Side-chain changes in a minibinder against a gamma carbonic anhydrase family protein

The starting design was a 76-residue minibinder that laid two helices against a gamma carbonic anhydrase family protein from Peptostreptococcaceae. All structures and binding outcomes here were computed, not measured.

Target sequence: MIKSFCGIEPQIEESVYVSESADIIGKVKIGKNSSVWYNAVVRGDDEEIIIGENTNIQDGSVLHGEEKTIIGNNVTVGHRAIVHGAKIGDNSLIGMGAIVLDGAEIGEHCLVGAGALVTSNKKFEDGMLIIGSPAKAIRPLTDEEKKNLEKSADLYVKTAEEHK

Starting design: GISIELIQSFVRNSRDEVRAYLRDGLPEHAENIRDIYHSVFEDLKEQMGGRDPEALAENDEMFAEMMEEVEEALAR

Computed backbone of the complex, before any changes:
Amino acid sequence: MIKSFCGIEPQIEESVYVSESADIIGKVKIGKNSSVWYNAVVRGDDEEIIIGENTNIQDGSVLHGEEKTIIGNNVTVGHRAIVHGAKIGDNSLIGMGAIVLDGAEIGEHCLVGAGALVTSNKKFEDGMLIIGSPAKAIRPLTDEEKKNLEKSADLYVKTAEEHK
Amino acid sequence: GISIELIQSFVRNSRDEVRAYLRDGLPEHAENIRDIYHSVFEDLKEQMGGRDPEALAENDEMFAEMMEEVEEALAR
């Protein structure tokens, strides 16, 4: 459901796909062509949650935090990921089951591998492969890998149209 | 340095993610993420410099299985 909290309602662009089982609450902004999938929770009842354009928040994921949660453009947030009070740069991919905690900053065109744990206040530069628990930057991504991160977001925009 | 445990965890998590996309009926998404993860795995394997060949062979088999699963789904 989409719900106001303390008189503040989510601001969701018309083109956004919101599944019937997603919960979006309070101080939330979602940009054009983004999507929020089944059983995802986007709860802006403490700090604001900002989601850019062409970004997908996949099934069972949780966005919340005691600091602002800022997700850029063309980002994939994989199944059951948690982004809690963190910043994710444009064109990055958060793998399924990954956890990104308060104060963390993920740059643009980064891959956070499935199941990774990005601990509080960790800062990662643009274009990095980030894996493990606790997560570490292993190497820069190749140009082909970066193109495939962008493709992930593009595929989900197309998939969301099929679910409307 | 890269540990064998990190690589094994990465490969298992990657397989689970690819399979999740396949179960969702999204074979093009599965193909895309598999290609990224295979590229990463080949590089991590190279960084091991020949260490732990039996463990790496098991990971090679996991990727071969993922490749078949994705190709089969794309053919449907």
């Amino acid at each position: 459901m989409i719900k106001s909290f303390c008189g503040i309602e989510p601001q969701i662009e018309e083109s956004v796909y919101v599944s019937e089982s997603a919960d979006i609450i309070g101080k939330v902004k979602i940009g054009k062509n983004s999507s929020v999938w089944y059983n995802a929770v986007v709860r802006g009842d403490d700090e604001e949650i900002i989601i850019g354009e062409n970004t997908n928040i996949q099934d069972g994921s949780v966005l919340h935090g005691e600091e602002k949660t800022i997700i850029g453009n063309n980002v994939t947030v994989g199944h059951r990921a948690i982004v809690h009070g963190a910043k994710i740069g444009d064109n990055s991919l958060i793998g399924m089951g990954a956890i990104v905690l308060d104060g963390a900053e993920i740059g643009e065109h980064c891959l956070v591998g499935a199941g990774a744990l990005v601990t509080s206040n960790k800062k990662f530069e643009d274009g990095m492969l980030i894996i493990g628990s606790p997560a570490k930057a292993i190497r820069p991504l190749t140009d082909e890998e970066k193109k495939n991160l962008e493709k992930s977001a593009d595929l989900y925009v197309k998939t969301a149209e099929e679910h409307k | 340095g890269i540990s064998i445990e990190l690589i094994q965890s990465f490969v298992r998590n990657s397989r689970d993610e690819v399979r999740a996309y396949l179960r969702d009926g999204l074979p093009e998404h599965a193909e895309n993420i598999r290609d990224i993860y295979h590229s990463v795995f080949e590089d991590l394997k190279e960084q091991m410099g020949g260490r732990d060949p039996e463990a790496l062979a098991e990971n090679d088999e996991m990727f071969a299985e993922m490749m078949e699963e994705v190709e089969e789904a794309l053919a449907r």

Near the binder's N terminus, Ile2 rested on target Ile138. Along the first helix, Leu6 and Phe10 covered target Ile131, Asn13 and Glu17 hydrogen-bonded to the target backbone at Ala114 and Met96 respectively, and Tyr21 and Asp24 bonded to target Gln58 and His79. The second helix ran back alongside, setting His29 on target Tyr156, Tyr37 on target Leu111 and Val40 on target Leu129, while Asp43 formed a salt bridge with target Arg139.

Trial 1. Valine in place of Ile2, with proline in place of Phe10, was predicted to render the binder far less potent at binding than the starting design, the first incumbent. The original residues had lain against target Ile138 and Ile131, whereas the variant could not be placed reliably. Proline lacks the amide hydrogen a helix needs, making it the likelier culprit, although the trial did not separate the changes.

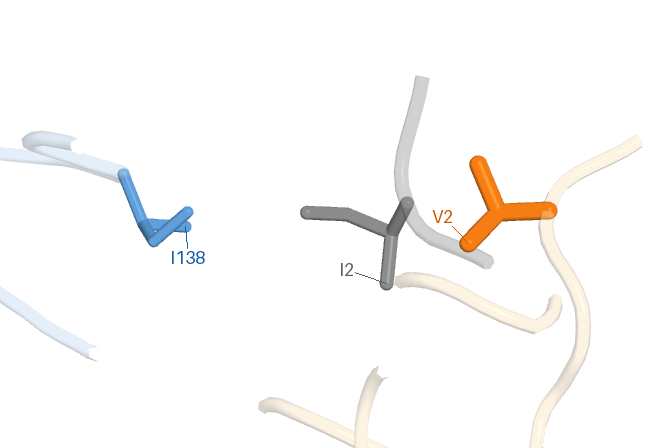
Valine in place of Ile2, overlaid on the earlier pose near target Ile138, with the old side chain gray, the new one orange and the target blue. Only one of the repeated predictions is pictured each time, with dashes for its possible hydrogen bonds; the text follows the consensus of the predictions, so the two can differ.

Trial 2. Tryptophan in place of Asn13, in the first helix, strongly disfavored predicted binding. Asparagine had fitted against target Ala114 and bonded to its backbone; with tryptophan, no convincing complex emerged. A site so close to the target's main chain probably had no room for an indole.

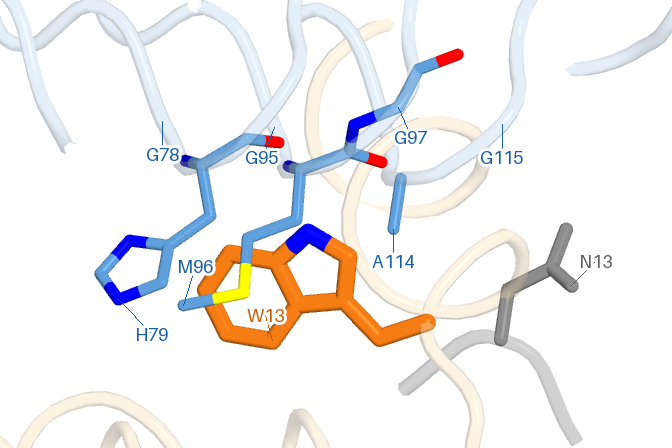
Tryptophan in place of Asn13, overlaid on the earlier pose near target Met96, Ala114 and Gly115.

Trial 3. The variant with valine in place of Ile2 and methionine in place of Leu6 was expected to bind about as well as the incumbent. The shorter valine only grazed target Ile138, but methionine reached that residue while still covering target Ile131, perhaps compensating. Neither change was kept, though the result cast further suspicion on the earlier proline.

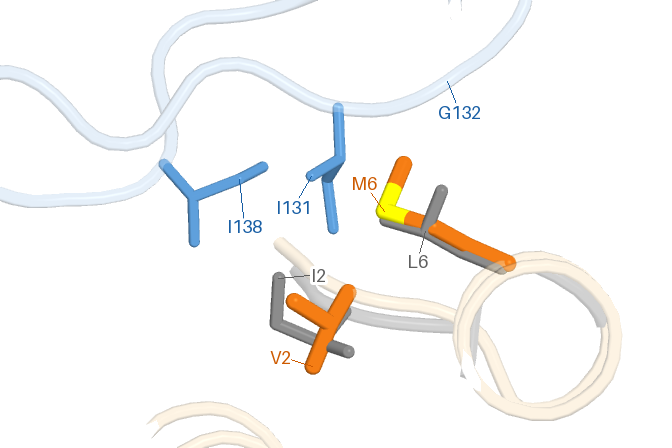
Methionine in place of Leu6 and valine in place of Ile2, beside target Ile131, Gly132 and Ile138.

Trial 4. Arginine in place of Gln47, in the second helix, rendered the modelled binder more potent at binding, and this variant became the incumbent. Glutamine had made no lasting contact, whereas arginine lay against target Arg139 despite their shared charge. Binder Tyr37 also gained a hydrogen bond to the backbone of target Ala114. Guanidinium groups can stack, so the new packing or that distant bond may have outweighed the repulsion.

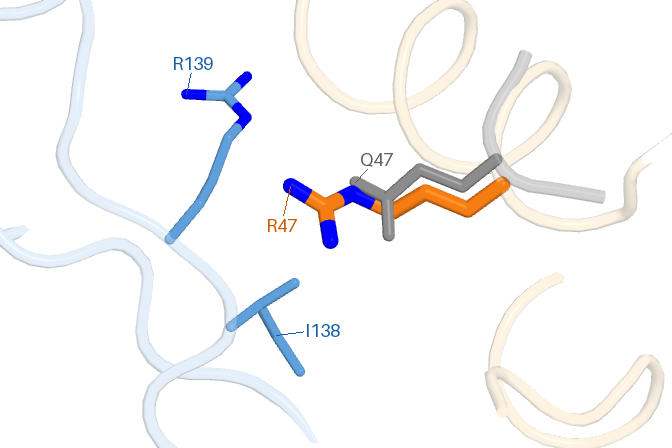
Arginine in place of Gln47, beside target Ile138 and Arg139.

Trial 5. Tryptophan in place of Leu6, with glutamate in place of Asp24, weighed heavily against predicted binding. Tryptophan covered target Ile131 and Gly132, and glutamate kept the bond to target His79 but approached the like-charged target Asp59. Meanwhile binder Phe10 left target Ile131, and binder Asn13 lost its backbone bond. Crowding, repulsion or both may have unseated the first helix.

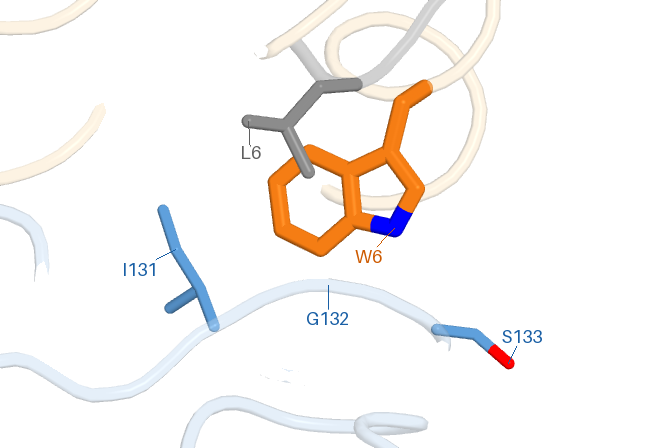
Tryptophan in place of Leu6, beside target Ile131, Gly132 and Ser133.

Trial 6. With tyrosine in place of Val40, the binder was expected to bind far less avidly than the incumbent. Valine had sat on target Leu129, and the ring extended to target Ile131 and Ile138 as well. However, binder Leu6 lost target Ile131 and binder Asn13 lost target Ala114. The larger residue apparently won its contacts at the first helix's expense.

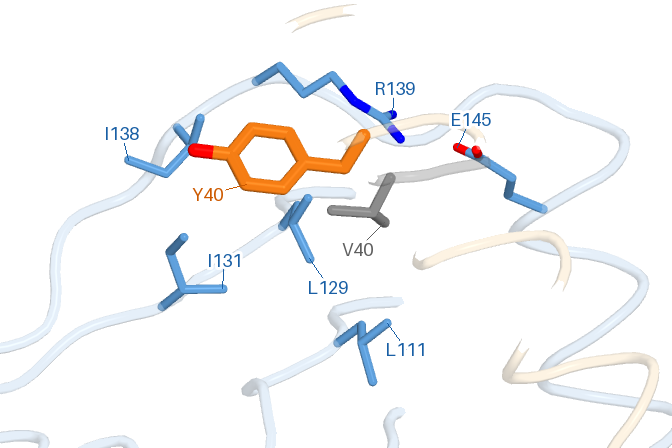
Tyrosine in place of Val40, among target Leu111, Leu129, Ile131 and Ile138.

Trial 7. Isoleucine in place of Tyr37 was predicted to leave the binder much less potent at binding. Tyrosine had both leaned on target Leu111 and bonded to the backbone of target Ala114, and the variant had no dependable pose. Isoleucine is shorter and lacks a hydroxyl, which suggested that hydrophobicity alone was insufficient here.

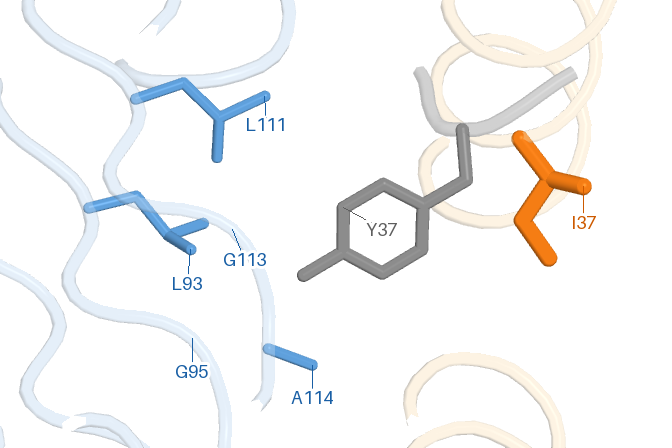
Isoleucine in place of Tyr37, overlaid on the earlier pose near target Leu93, Leu111 and Ala114.

Trial 8. Leucine in place of Asp24, with phenylalanine in place of Asp43, had a neutral influence on computed binding, and the incumbent stayed. Leucine touched target His79 without the former hydrogen bond, while phenylalanine exchanged the salt bridge for packing against target Ile138 and Arg139. Neither polar interaction seemed indispensable, at least when nonpolar contact replaced it.

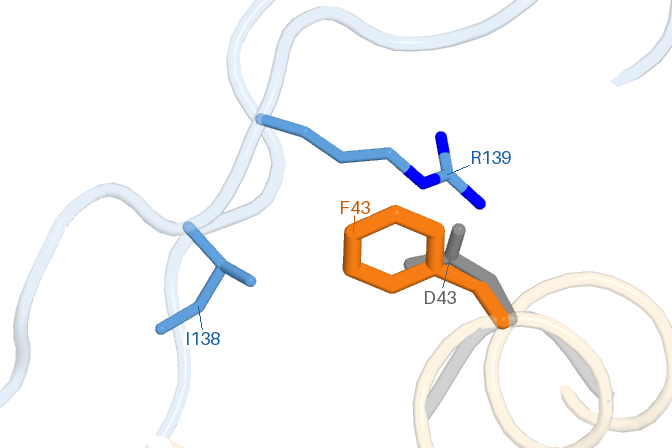
Phenylalanine in place of Asp43, beside target Ile138 and Arg139.

Trial 9. The variant with arginine in place of Val40 was predicted to bind far less avidly than the incumbent. Valine had offered target Leu129 a compact nonpolar partner, and with arginine the binder found no clear seat. Charge probably suited this hydrophobic patch poorly, and the earlier tyrosine pointed to size as a shared problem.

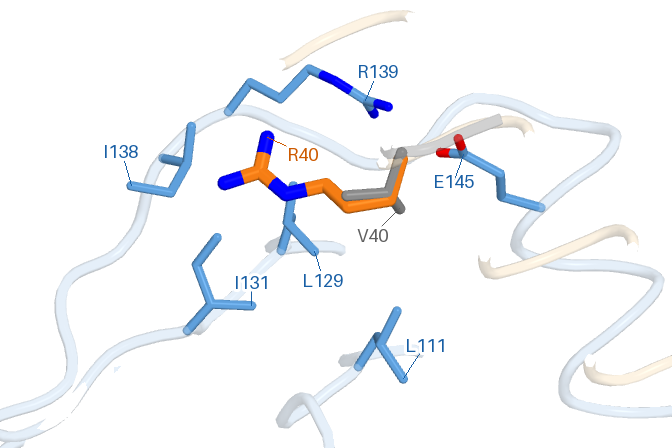
Arginine in place of Val40, overlaid on the earlier pose near target Leu129, Ile131 and Arg139.

Trial 10. Phenylalanine in place of His29 made the modelled binder far less potent at binding. In the incumbent, histidine lay against target Leu155 and Tyr156 and hydrogen-bonded to target Thr159. The variant could not be positioned with confidence, plausibly because the somewhat larger phenyl ring had no nitrogen to make that bond.

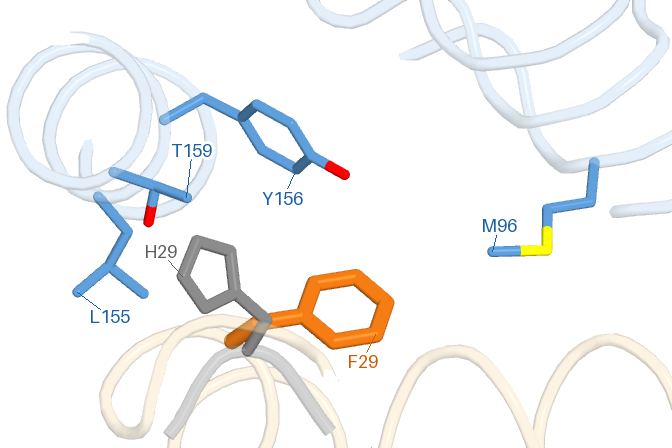
Phenylalanine in place of His29, overlaid on the earlier pose near target Leu155, Tyr156 and Thr159.

Trial 11. Phenylalanine in place of Leu26, in the connecting loop, with tryptophan in place of Arg47, strongly disfavored computed binding. Leucine had only brushed target Tyr156 and Thr159, and phenylalanine settled on the latter. Tryptophan gave up the contact with target Arg139, however, and binder Ile33 came away from target Leu93. Either change could have been responsible.

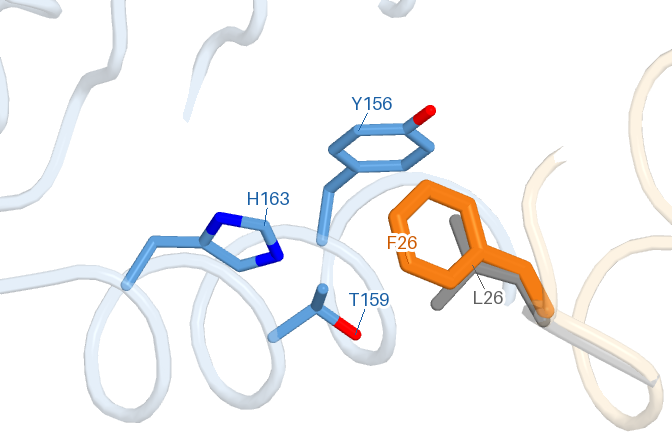
Phenylalanine in place of Leu26, beside target Tyr156, Thr159 and His163.

Trial 12. The variant with valine in place of Ile7 and methionine in place of Arg15 was expected to bind more avidly than the incumbent, and replaced it. Neither first-helix position held a steady contact before or after. Elsewhere, binder Glu17, Asn32 and Arg47 gained packing against target Gly95, Asn148 and Ile138 respectively. The effect was presumably indirect and could not be assigned to either change alone.

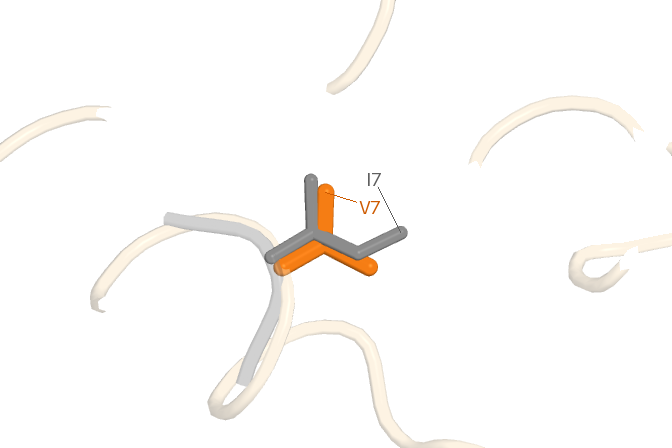
Valine in place of Ile7, with no target residue near enough to draw.

Trial 13. Tyrosine in place of Arg34, in the second helix, was predicted to render the binder more potent at binding, and was carried forward. Neither side chain engaged the target. Binder Tyr21 shifted its packing from target Met96 to target His79, but other packing was lost and binder Asp24 drew near the like-charged target Asp59. These contacts did not explain the gain.

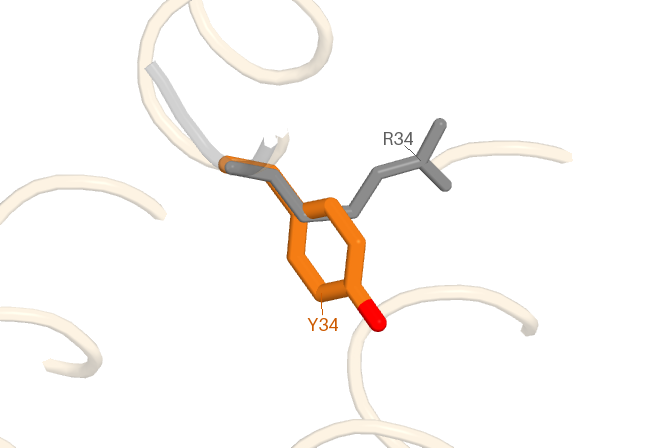
Tyrosine in place of Arg34, with no target residue near enough to draw.

Trial 14. Arginine in place of Gln8, with glutamine in place of Arg47, was neutral for predicted binding and was not adopted. Binder position 8 stayed out of the interface, while the restored glutamine left target Arg139 and merely skimmed target Ile138. Binder Arg47 thus seemed less important in this setting than when introduced, unless the other change masked its loss.

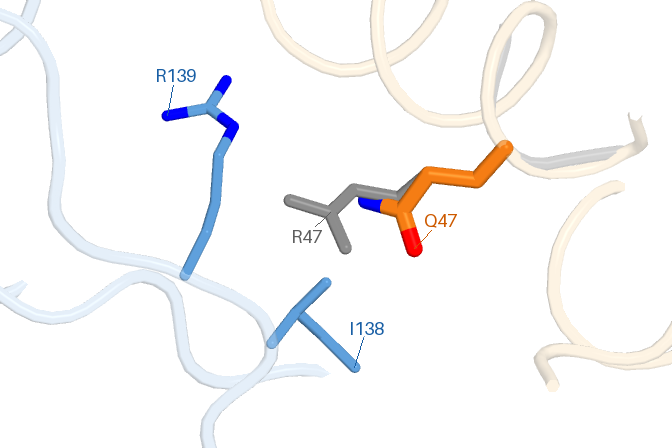
Glutamine in place of Arg47, beside target Ile138 and Arg139.

Trial 15. With lysine in place of Glu17 and valine in place of Ile33, the binder was expected to bind far less avidly than the incumbent. Lysine bonded to target Gln58 and His79 instead of the backbone of target Met96, and valine fell short of target Leu93. Binder Phe10, Asn13 and Tyr21 also lost contacts. The new bonds apparently could not make up for a disturbed first helix, though each change's share remained unknown.

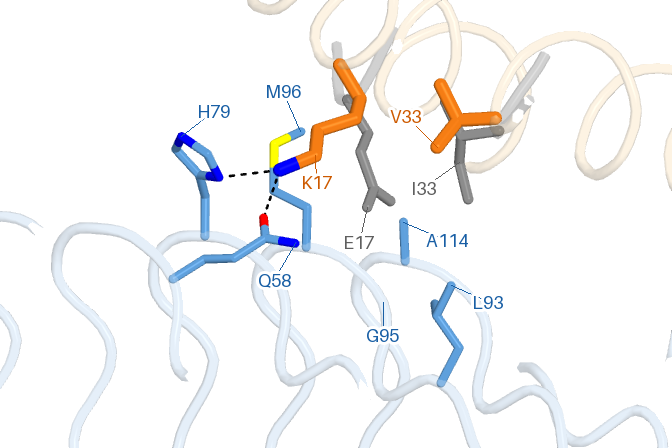
Lysine in place of Glu17 and valine in place of Ile33, beside target Gln58, His79, Leu93 and Met96.

Trial 16. Glutamate in place of Ala20 left the modelled binder about equally potent at binding, so the incumbent stood. Alanine had scarcely reached target Met96, whereas glutamate lay against target His79 and Met96 and formed a salt bridge with target Arg80. The cost of stripping water from the carboxylate may have cancelled the benefit.

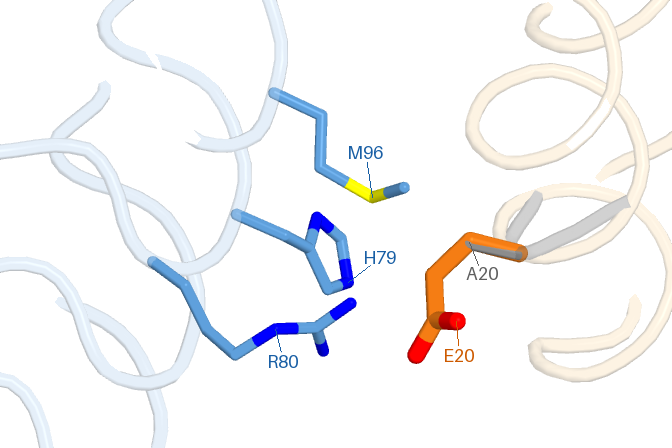
Glutamate in place of Ala20, beside target His79, Arg80 and Met96.

Trial 17. Tyrosine in place of Ile33, on the second helix's binding face, disfavored predicted binding. Both residues contacted target Leu93, but with the ring present, binder Tyr21 traded its packing against target Gln58 and His79 for target Met96. The added bulk probably nudged the neighboring helix into a poorer fit.

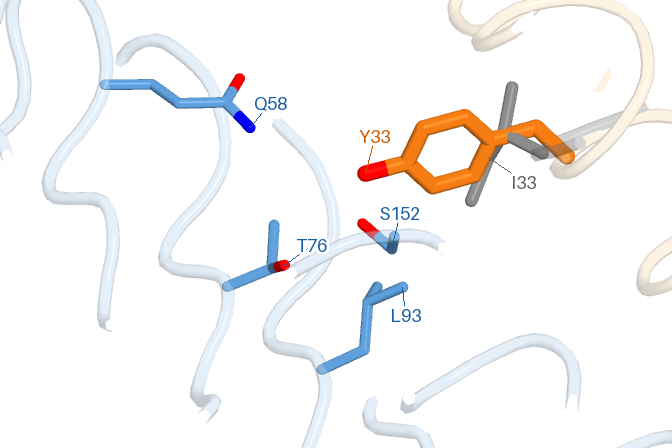
Tyrosine in place of Ile33, among target Gln58, Thr76, Leu93 and Ser152.

Trial 18. The variant with glutamate in place of Asp16 was expected to bind about as well as the incumbent, and was not kept. Both acids only grazed target Met96, so lengthening this peripheral side chain without altering its charge seemed to matter little.

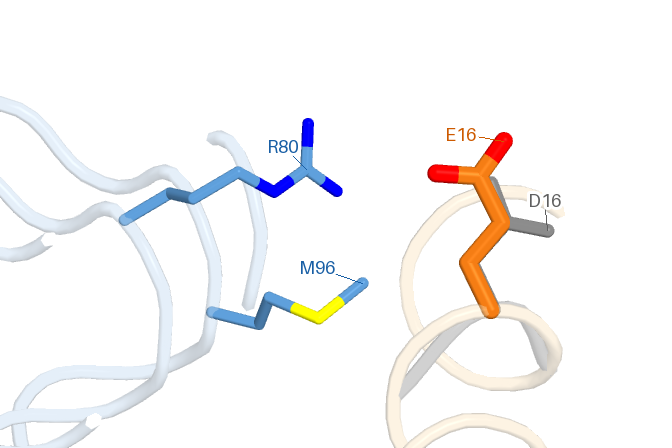
Glutamate in place of Asp16, beside target Arg80 and Met96.

The best design was the one from trial 13, carrying valine in place of Ile7, methionine in place of Arg15, tyrosine in place of Arg34 and arginine in place of Gln47. It was predicted to bind far better than the starting design, with a confidently modelled interface.

Final design: GISIELVQSFVRNSMDEVRAYLRDGLPEHAENIYDIYHSVFEDLKERMGGRDPEALAENDEMFAEMMEEVEEALAR

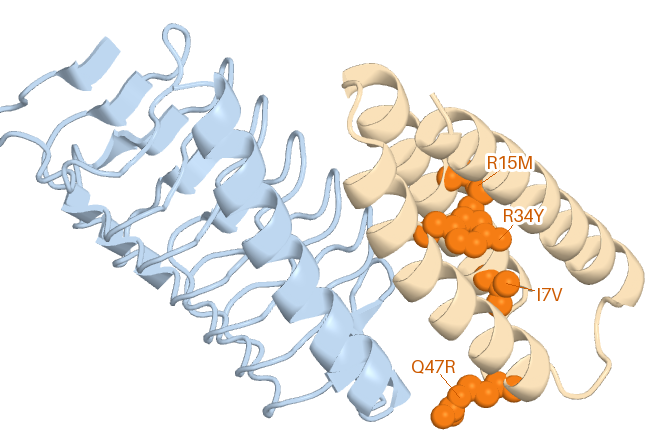
The whole final complex, with the target pale blue, the binder pale orange and the side chains that differ from the start as orange spheres.

For this target, the predictions favored hydrophobic cover for its strands combined with hydrogen bonds to its loop backbone. On the binder's first helix, that meant nonpolar Leu6 and Phe10 over target Ile131, a compact polar Asn13 at target Ala114, Glu17 at target Met96 and Tyr21 at target Gln58, although only Asn13 among these was tested alone. On the second helix, they favored hydrogen-bonding rings at His29 and Tyr37 and modest aliphatic side chains at Ile33 and Val40. Binder positions 16, 20, 24 and 43 tolerated some change, and the gains came from arginine at the edge and from residues outside the interface. The predictions argued against extra bulk at binder positions 13, 33 and 40, purely nonpolar replacements at 29 and 37, and probably proline in the first helix or charge reversal at 17. They also disfavored changes that won new contacts while pulling binder Asn13 off the target backbone.